Q: An arginine on one of the target's strands faces this nanobody. The target is UPF0235 protein E6J17_04835 from the Terrabacteria group, possibly just one domain of it.

Target sequence: MTENEVRFAVRLTPRGGSDAVEGVVDGVLRARVAAPPVEGAANQALLRLLADELGVARRAVRLVAGAAGRQKLVVVEGMTPGEVLARWPGLRV

Starting nanobody: QVQLQESGGGLVQPGGSLRLSCSASGSSSGFALMGWYRQALGKQRELVANIYADGSTSYIDSVKGRFTISRDNAKNMVYLQMNSLKPEDTAVYFCNAVGLSPSNGGRFKDYWGQGTQVTVSS

Predicted structure:
């Protein structure tokens, strides 16, 4: 079957002590990263965290909006919405 | 407040072409991405193509080389040029836009049109 992509929103907390996905609230994935919100460091840490959590290549995870704020829009290539939803139930995909 | 309106659907023979248009109104800040989805009878809605604010695009494999998404940011318009249409492209096509909603706590929100029917009949 053909590859797909899925997009979803993330609320990112920088300087959070560690890198972790914290769960889903109101359809939005909550995540924290240790990296500070400087020069895109927190954004890059988020993308690495999500790639690791989903088992996809780092290049498959892209930030498509929200570079400057805590609300992020992320796209993952090579996964269906159903696969991501199975991993994080309640996420709006 | 945000309203999306599709146009350009219709009946076409296999191998034919259609151009779908979608106008977006009610947003002063623009959209992070716009795209097209389709839903065939008895099936789930599926992505067809996305176009992002930076102009980059993505397509599902079954339409690559046949469909082209484009946007006019000044007019908040998105287009889908559909060439070499096949019966399996028959579906209702929905315009999608994603942007920040200040009234929704600054969260990203999906906006959808009502859909336009495309029928490819042999």
């Amino acid at each position: 079957m053909t590859e797909n992509e899925v997009r979803f929103a993330v609320r990112l907390t920088p300087r959070g002590g560690s890198d972790a996905v914290e769960g889903v609230v109101d359809g939005v994935l909550r995540a924290r990263v240790a990296a500070p919100p400087v020069e895109g460091a927190a954004n890059q840490a988020l993308l690495r965290l999500l790639a690791d959590e989903l088992g996809v290549a780092r290049r498959a995870v892209r930030l498509v909006a929200g570079a400057a704020g805590r609300q992020k829009l992320v796209v993952v290539e090579g996964m269906t919405p159903g696969e991501v939803l199975a991993r994080w139930p309640g996420l709006r995909v | 407040q945000v309203q999306l309106q599709e146009s350009g659907g219709g009946l076409v023979q296999p191998g034919g072409s259609l151009r779908l248009s979608c106008s977006a109104s009610g947003s002063s800040s623009g959209f992070a991405l716009m795209g097209w989805y389709r839903q065939a009878l008895g099936k789930q809605r599926e992505l067809v193509a996305n176009i992002y604010a930076d102009g980059s695009t993505s397509y599902i494999d079954s339409v690559k080389g046949r469909f082209t998404i484009s946007r006019d940011n000044a007019k908040n318009m998105v287009y889908l040029q559909m060439n070499s249409l096949k019966p399996e492209d028959t579906a209702v096509y929905f315009c999608n836009a994603v942007g920040l909603s200040p009234s929704n706590g600054g969260r990203f929100k999906d906006y959808w049109g009502q859909g336009t029917q495309v029928t490819v009949s042999s």

How does the pair fit together?

A: All structures and binding changes here come from prediction, not measurement. Numbering is sequential along each chain, with no antibody scheme. That arginine, target Arg7, forms a salt bridge with binder Asp110 and hydrogen bonds with binder Tyr37 and Asn96. Nearby, target Glu5 accepts hydrogen bonds from CDR2. Every substitution is in the binder, and each variant is compared with the running best, initially the starting design.

Q: Is the Leu33Asp and Arg107Ser variant a stronger binder?

A: No, it is predicted to be far weaker, with no reliable pose. In the starting design, CDR1's Leu33 rests against target Arg7, and CDR3's Arg107 pairs with target Asp26. One substitution puts charge at a packing site and the other removes a salt bridge, but their effects cannot be separated.

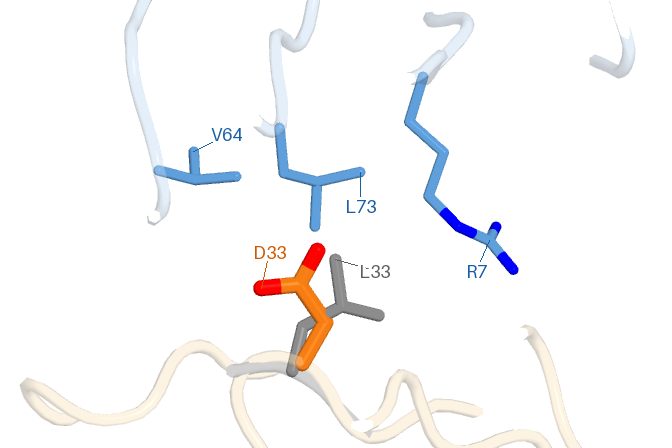
Leu33Asp overlaid on the earlier pose near target Arg7, Val64 and Leu73, with the old side chain gray, the new one orange and target residues blue. Throughout, dashed lines are the polar contacts of just the one model drawn; the description keeps to bonds found in a majority of the models.

Q: Do Asn50Thr and Tyr52Gln weaken or strengthen the grip?

A: They weaken the predicted grip greatly, leaving no dependable pose. Both original CDR2 residues hydrogen-bond to target Glu5, and Tyr52 also covers target Val64 and Val75. The replacements are polar too, but probably lack the reach and the ring's broad surface.

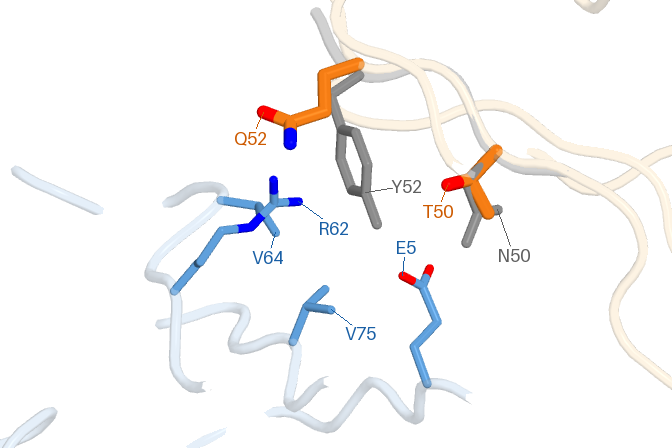
Tyr52Gln and Asn50Thr overlaid on the earlier pose, beside target Glu5, Val64 and Val75.

Q: What happens to binding with Tyr52Val, Gly106Pro and Arg107Leu?

A: Predicted binding falls sharply, and the placement is uncertain. Valine cannot supply Tyr52's hydrogen bond to target Glu5, nor leucine Arg107's salt bridge to target Asp26. Proline may also constrain CDR3 where Gly106 grazes target Gln71.

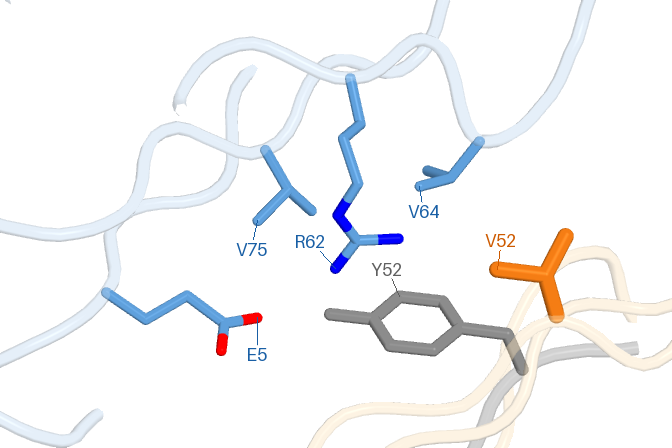
Tyr52Val with target Glu5, Arg62, Val64 and Val75.

Q: Does Ser28Ile with Leu100Phe make a stronger binder?

A: Yes, stronger in the prediction, and this becomes the running best. CDR3's Leu100 has no stable contact, whereas Phe100 lies against target Ala65, Gln71, Lys72 and Leu73. A flat ring plausibly suits that stretch of strand surface. Position 28 in CDR1 makes no lasting contact either way, though its contribution is not isolated.

The pose shifts too. Binder Tyr52 gains target Arg62, and binder Phe108 leaves target Ala65 and gains Arg7. Binder Arg107 now hydrogen-bonds to the backbone of target Asp26.

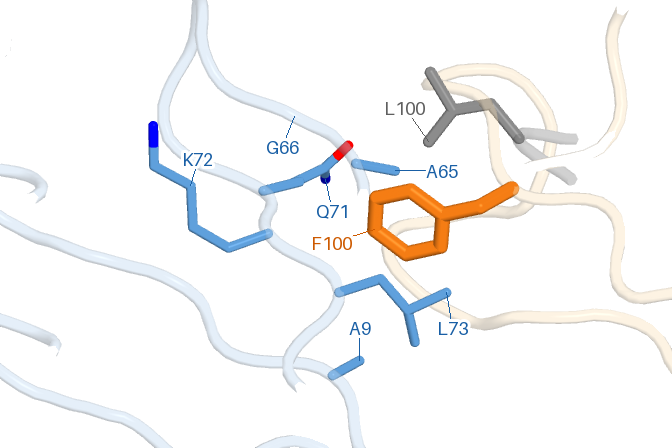
Leu100Phe with target Ala65, Gln71, Lys72 and Leu73.

Q: Do Gly99Leu, Arg107Gly and Lys109Glu, all in CDR3, loosen or tighten the hold?

A: They tighten it greatly in the model, and the running best now carries these three alongside Ile28 and Phe100. Gly107 gives up the hydrogen bond to target Asp26 and only skims the surface. Position 99 still has no steady contact, and Glu109, like the lysine, just brushes target Arg92.

The new contacts arise elsewhere: binder Phe100 adds target Gly66, and binder Pro102 settles against target Gln71 with a backbone hydrogen bond. Glycine may let the loop seat better, and glutamate may suit the nearby arginine, but no single substitution can take the credit.

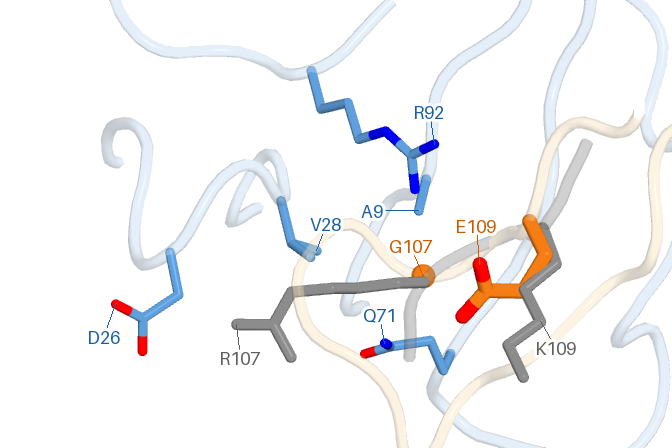
Arg107Gly and Lys109Glu near target Asp26, Val28, Gln71 and Arg92.

Q: What follows from Val98Asp and Phe108Val?

A: Computed binding becomes much weaker, without a trustworthy pose. In the running best, Phe108 packs against target Arg7, Leu73, Arg92 and Val93, and its backbone bonds to Arg92. Valine probably underfills that space, while Asp98 puts a charge where valine lightly meets target Arg7 and Leu73.

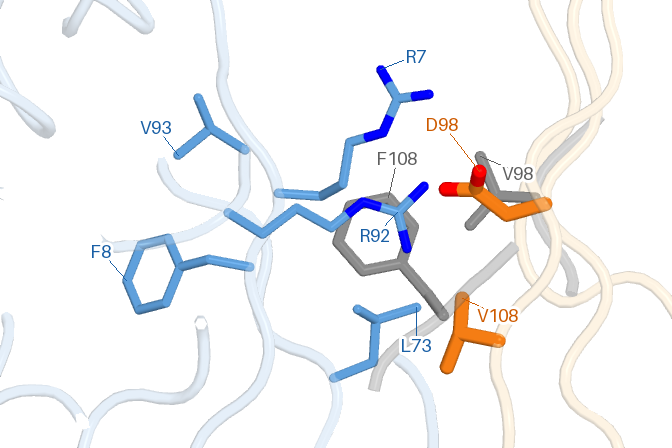
Phe108Val and Val98Asp overlaid on the earlier pose, near target Arg7, Leu73, Arg92 and Val93.

Q: Is the Leu33Gln, Phe100Tyr and Gly107Ser variant any stronger?

A: No, it is expected to be far weaker, and no convincing pose emerges. Each substitution adds a polar group: at position 33 beside target Leu73, on the ring covering target Ala65 and Gly66, and at position 107 near target Val28. Burying such groups without partners could be costly.

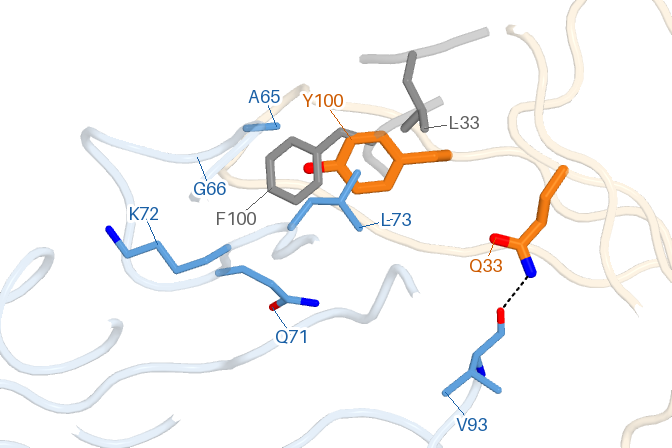
Phe100Tyr and Leu33Gln with target Ala65, Gly66, Gln71 and Leu73.

Q: Which way do Ser56Thr, Pro102Ser and Gly105Ser move the grip?

A: They weaken it greatly in the prediction. In CDR2, Thr56 loses serine's hydrogen bond to target Arg62. In CDR3, Ser102 loses proline's hold on target Gln71, although binder Ser101 picks up a backbone bond there and Ser105 presses on target Asp26. The bonds from binder Tyr37 to target Arg7 and binder Asn50 to target Glu5 also vanish, suggesting a disturbance across the interface.

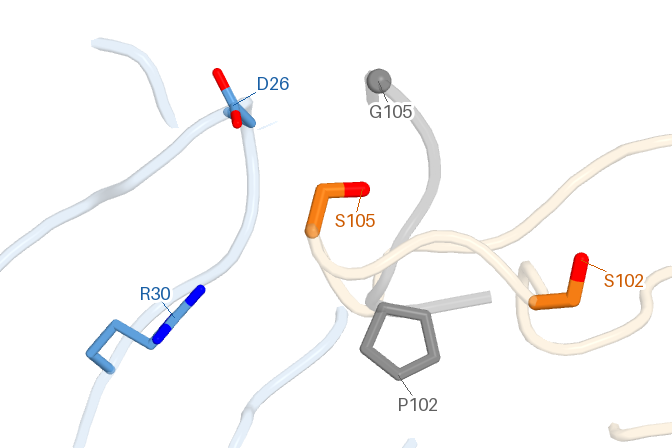
Gly105Ser and Pro102Ser with target Asp26 and Arg30, the old binder overlaid on the new pose.

Q: What happens if we go with Phe100Ile and Gly105Ala?

A: Modelled binding gets much weaker. Ile100 keeps most of the ring's partners but misses target Gly66, and Ala105 makes only glancing contacts, as glycine does. Binder Pro102 loses target Gln71 altogether, so the ring, the glycine or both may help position the loop.

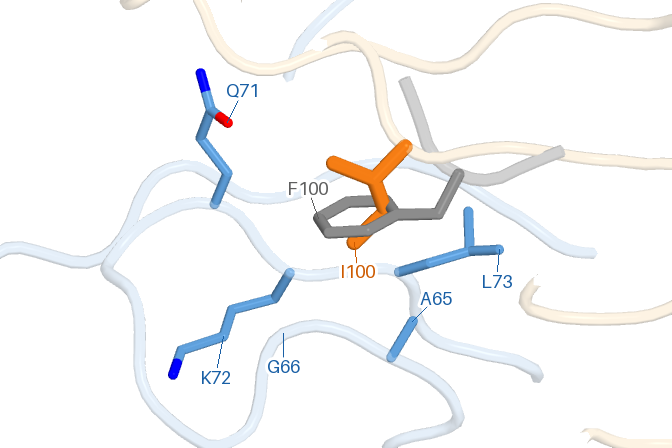
Phe100Ile with target Ala65, Gly66, Gln71, Lys72 and Leu73.

Q: Do Asn50Tyr, Ser56Glu and Asp110Tyr give a stronger binder?

A: No, a far weaker one is predicted, with no settled pose. The original residues bond to target Glu5, Arg62 and Arg7, respectively. Glutamate could in principle pair with Arg62, but all three replacements are larger and may crowd these polar sites, and Tyr110 has no charge to offer Arg7.

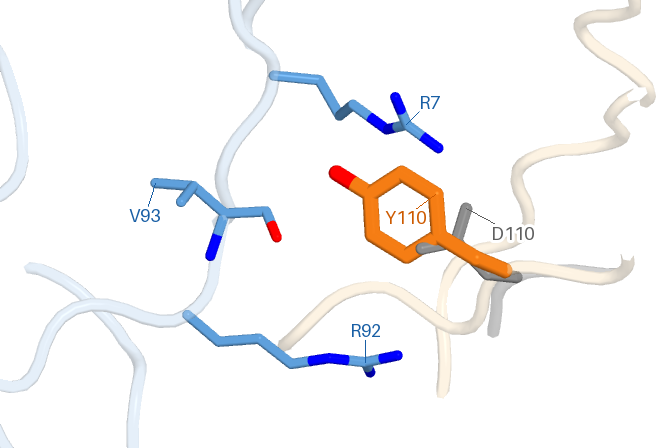
Asp110Tyr overlaid on the earlier pose, near target Arg7, Arg92 and Val93.

Q: Do Ser56Lys, Phe108Met and Asp110Gly weaken or strengthen the hold?

A: The predicted hold is much weaker. Met108 keeps phenylalanine's contacts and adds target Phe8. However, Gly110 abandons the salt bridge to target Arg7, and Lys56 loses the bond to target Arg62, whose positive charge it shares. Those losses seem the likelier causes.

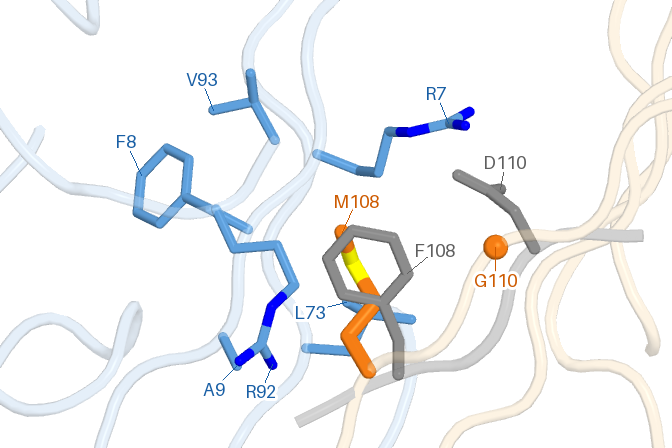
Phe108Met and Asp110Gly with target Arg7, Phe8, Leu73 and Arg92.

Q: What do Tyr52His, Glu109Trp and Asp110Glu do to binding?

A: It drops steeply in the model, and the pose moves. Glu110 preserves the salt bridge to target Arg7, while Trp109 finds no steady partner. His52 still meets target Arg62 and Val64 but loses Glu5 and Val75. Binder Ser56 and Ser58 lose their hydrogen bonds too, and new framework contacts with target Thr2, Glu3 and Glu5 apparently do not compensate.

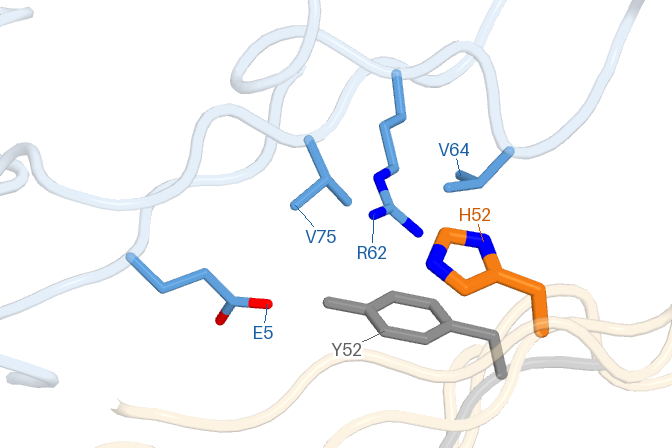
Tyr52His with target Glu5, Arg62, Val64 and Val75.

Q: Is the Ala32Ile and Asp110Tyr variant stronger?

A: No, it is computed to be far weaker. Ile32 in CDR1 packs on target Ala65, which alanine only grazes, but Tyr110 trades the salt bridge to target Arg7 for faint contacts. The pose shifts, taking binder Tyr52 and Ser56 off target Arg62. Added bulk seems a poor exchange for the charge pair.

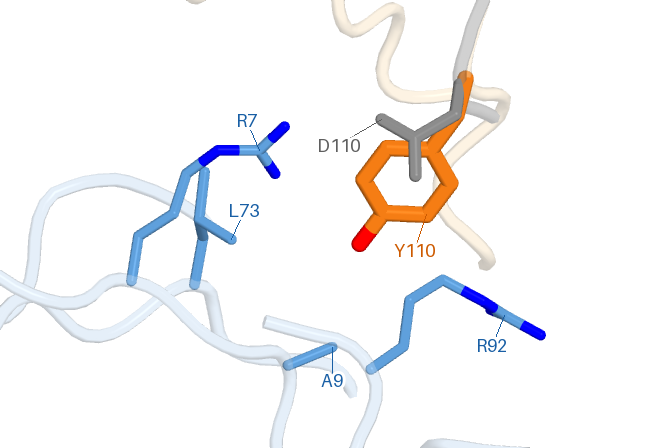
Asp110Tyr with target Arg7, Ala9, Leu73 and Arg92, the old binder overlaid on the new pose.

Q: Do Ala53Ser, Phe100Ala and Gly106Phe strengthen or weaken the grip?

A: They weaken it, according to the prediction. Ala100 retains only a slight touch on target Ala65. Phe106 packs against target Val28 and Gln71 but sacrifices glycine's backbone bond with target Asp26, and position 53 in CDR2 remains without a steady contact. In the shifted pose, binder Tyr52 and Ser58 release target Glu5. The new ring apparently cannot offset these losses.

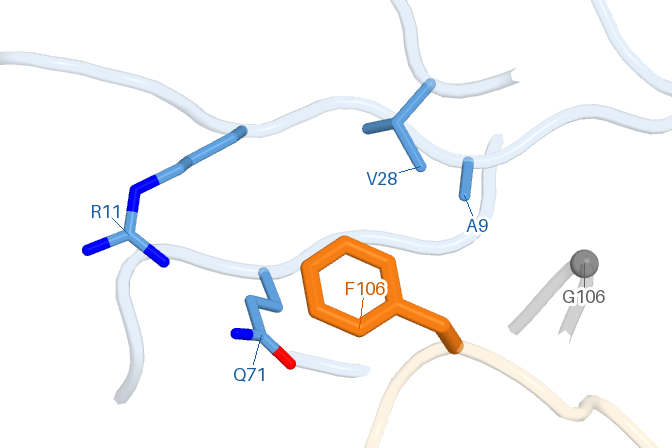
Gly106Phe with target Val28 and Gln71, the old binder overlaid on the new pose.

Q: What happens with Ala32Pro, Tyr52Arg and Ser56Asp?

A: Predicted binding gets weaker. Pro32 packs against target Val64 and Ala65, but Arg52 loses tyrosine's bond to target Glu5 and sits near target Arg62, where like charges probably repel. Asp56 barely reaches Arg62 despite its complementary charge, and binder Asn96 loses its bond to target Arg7.

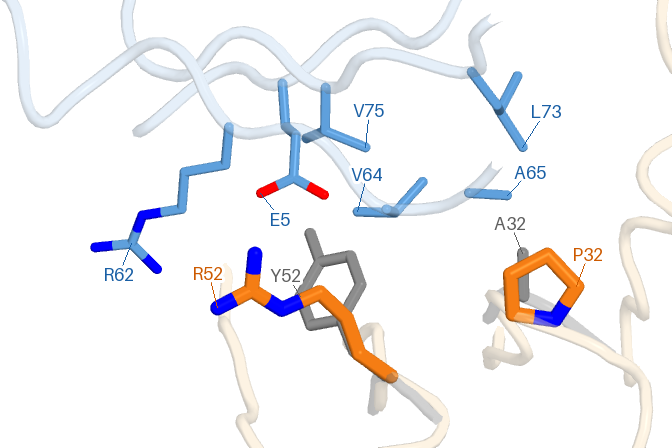
Tyr52Arg and Ala32Pro with target Glu5, Arg62, Val64 and Ala65.

Q: Is the Asn96Tyr and Glu109Tyr variant a stronger binder?

A: No, the model makes it weaker. Position 96, at the base of CDR3, switches its hydrogen bond from target Arg7 to Glu5, while binder Tyr52 and Ser58 lose theirs to Glu5. The longer side chain may displace those partners. Tyr109 makes no stable contact.

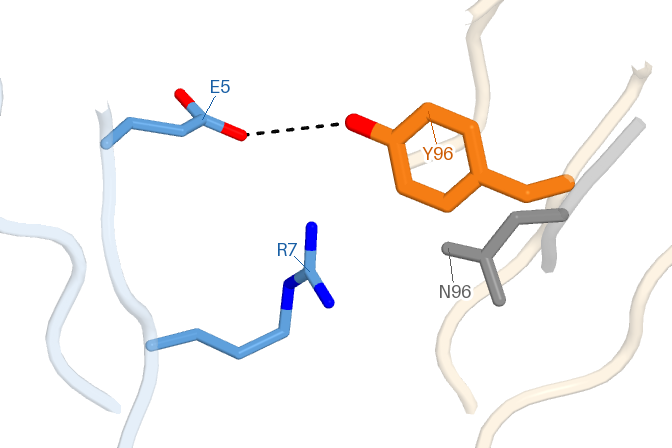
Asn96Tyr with target Glu5 and Arg7.

Q: How do Ser56Tyr, Ser58Gly and Gly107Tyr affect the hold?

A: The expected hold is far weaker, and the pose is unresolved. Both serines go, which hydrogen-bond to target Arg62 and Glu5 in the running best. Tyrosine at 107 may also crowd target Ala9, Val28 and Gln71, though without a firm pose that remains conjecture.

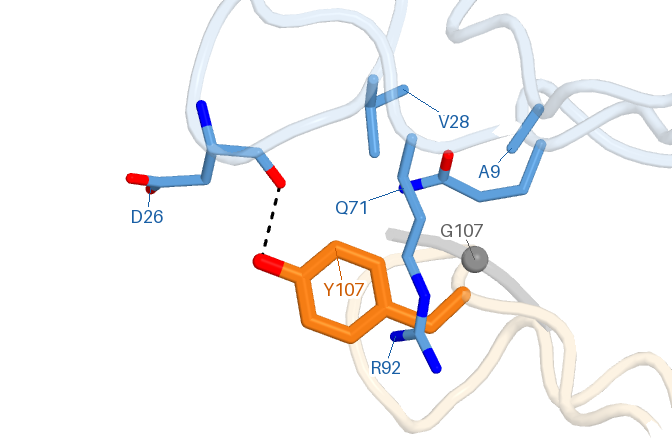
Gly107Tyr with target Ala9, Val28 and Gln71.

Q: What becomes of binding with Phe100Ile and Phe108Leu?

A: It is predicted to weaken greatly. Ile100 misses target Gly66 and Gln71. Leu108 keeps target Arg7 and Leu73 and adds Phe8 and Ala9, but loses Arg92 and Val93. Binder Pro102 and Gly106 also lose their backbone bonds, suggesting that hydrophobicity alone does not hold this loop in place.

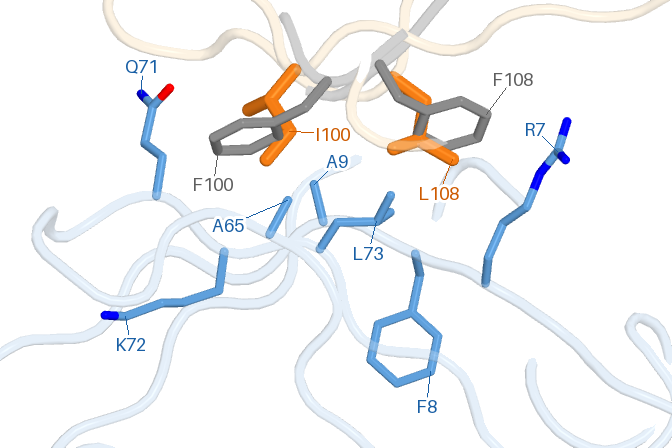
Phe108Leu and Phe100Ile with target Arg7, Phe8, Ala65 and Leu73.

Q: Which design is best overall, and what does this target want?

A: The best carries Ser28Ile, Gly99Leu, Leu100Phe, Arg107Gly and Lys109Glu. It is predicted to bind far better than the start, with moderate confidence in its interface.

Final sequence: QVQLQESGGGLVQPGGSLRLSCSASGSISGFALMGWYRQALGKQRELVANIYADGSTSYIDSVKGRFTISRDNAKNMVYLQMNSLKPEDTAVYFCNAVLFSPSNGGGFEDYWGQGTQVTVSS

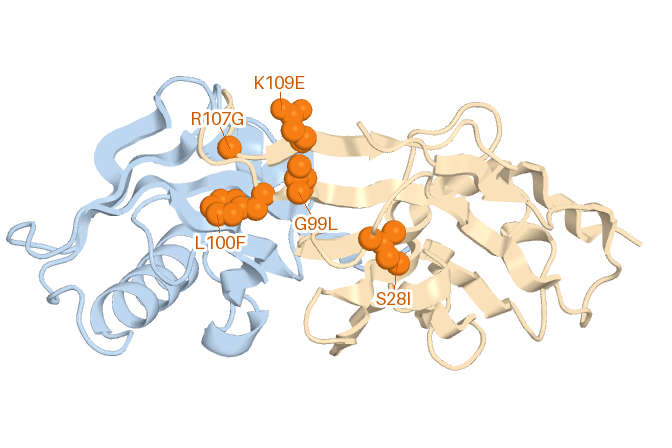
The final complex, with the target pale blue, the binder pale orange and side chains that differ from the start as orange spheres.

The predictions favor two phenylalanines in the binder's CDR3: Phe100 across target Ala65, Gly66 and Gln71 to Leu73, and Phe108 against target Arg7, Leu73, Arg92 and Val93. Between them, they favor Pro102 at target Gln71 and glycines at 105 to 107, with Gly106 bonding to the backbone of target Asp26.

The polar side needs well-placed partners. Target Arg7 takes the binder's acidic Asp110 plus hydrogen bonds from Tyr37 and Asn96. Target Glu5 takes the binder's donors Asn50, Tyr52 and Ser58, with Tyr52 also covering the target's valines, and target Arg62 takes the small binder Ser56.

The predictions argue against shrinking the rings, enlarging those glycines, removing the charge at 110 or placing positive charge near target Arg62. Because the substitutions come in groups, these preferences are inferences rather than individually established effects.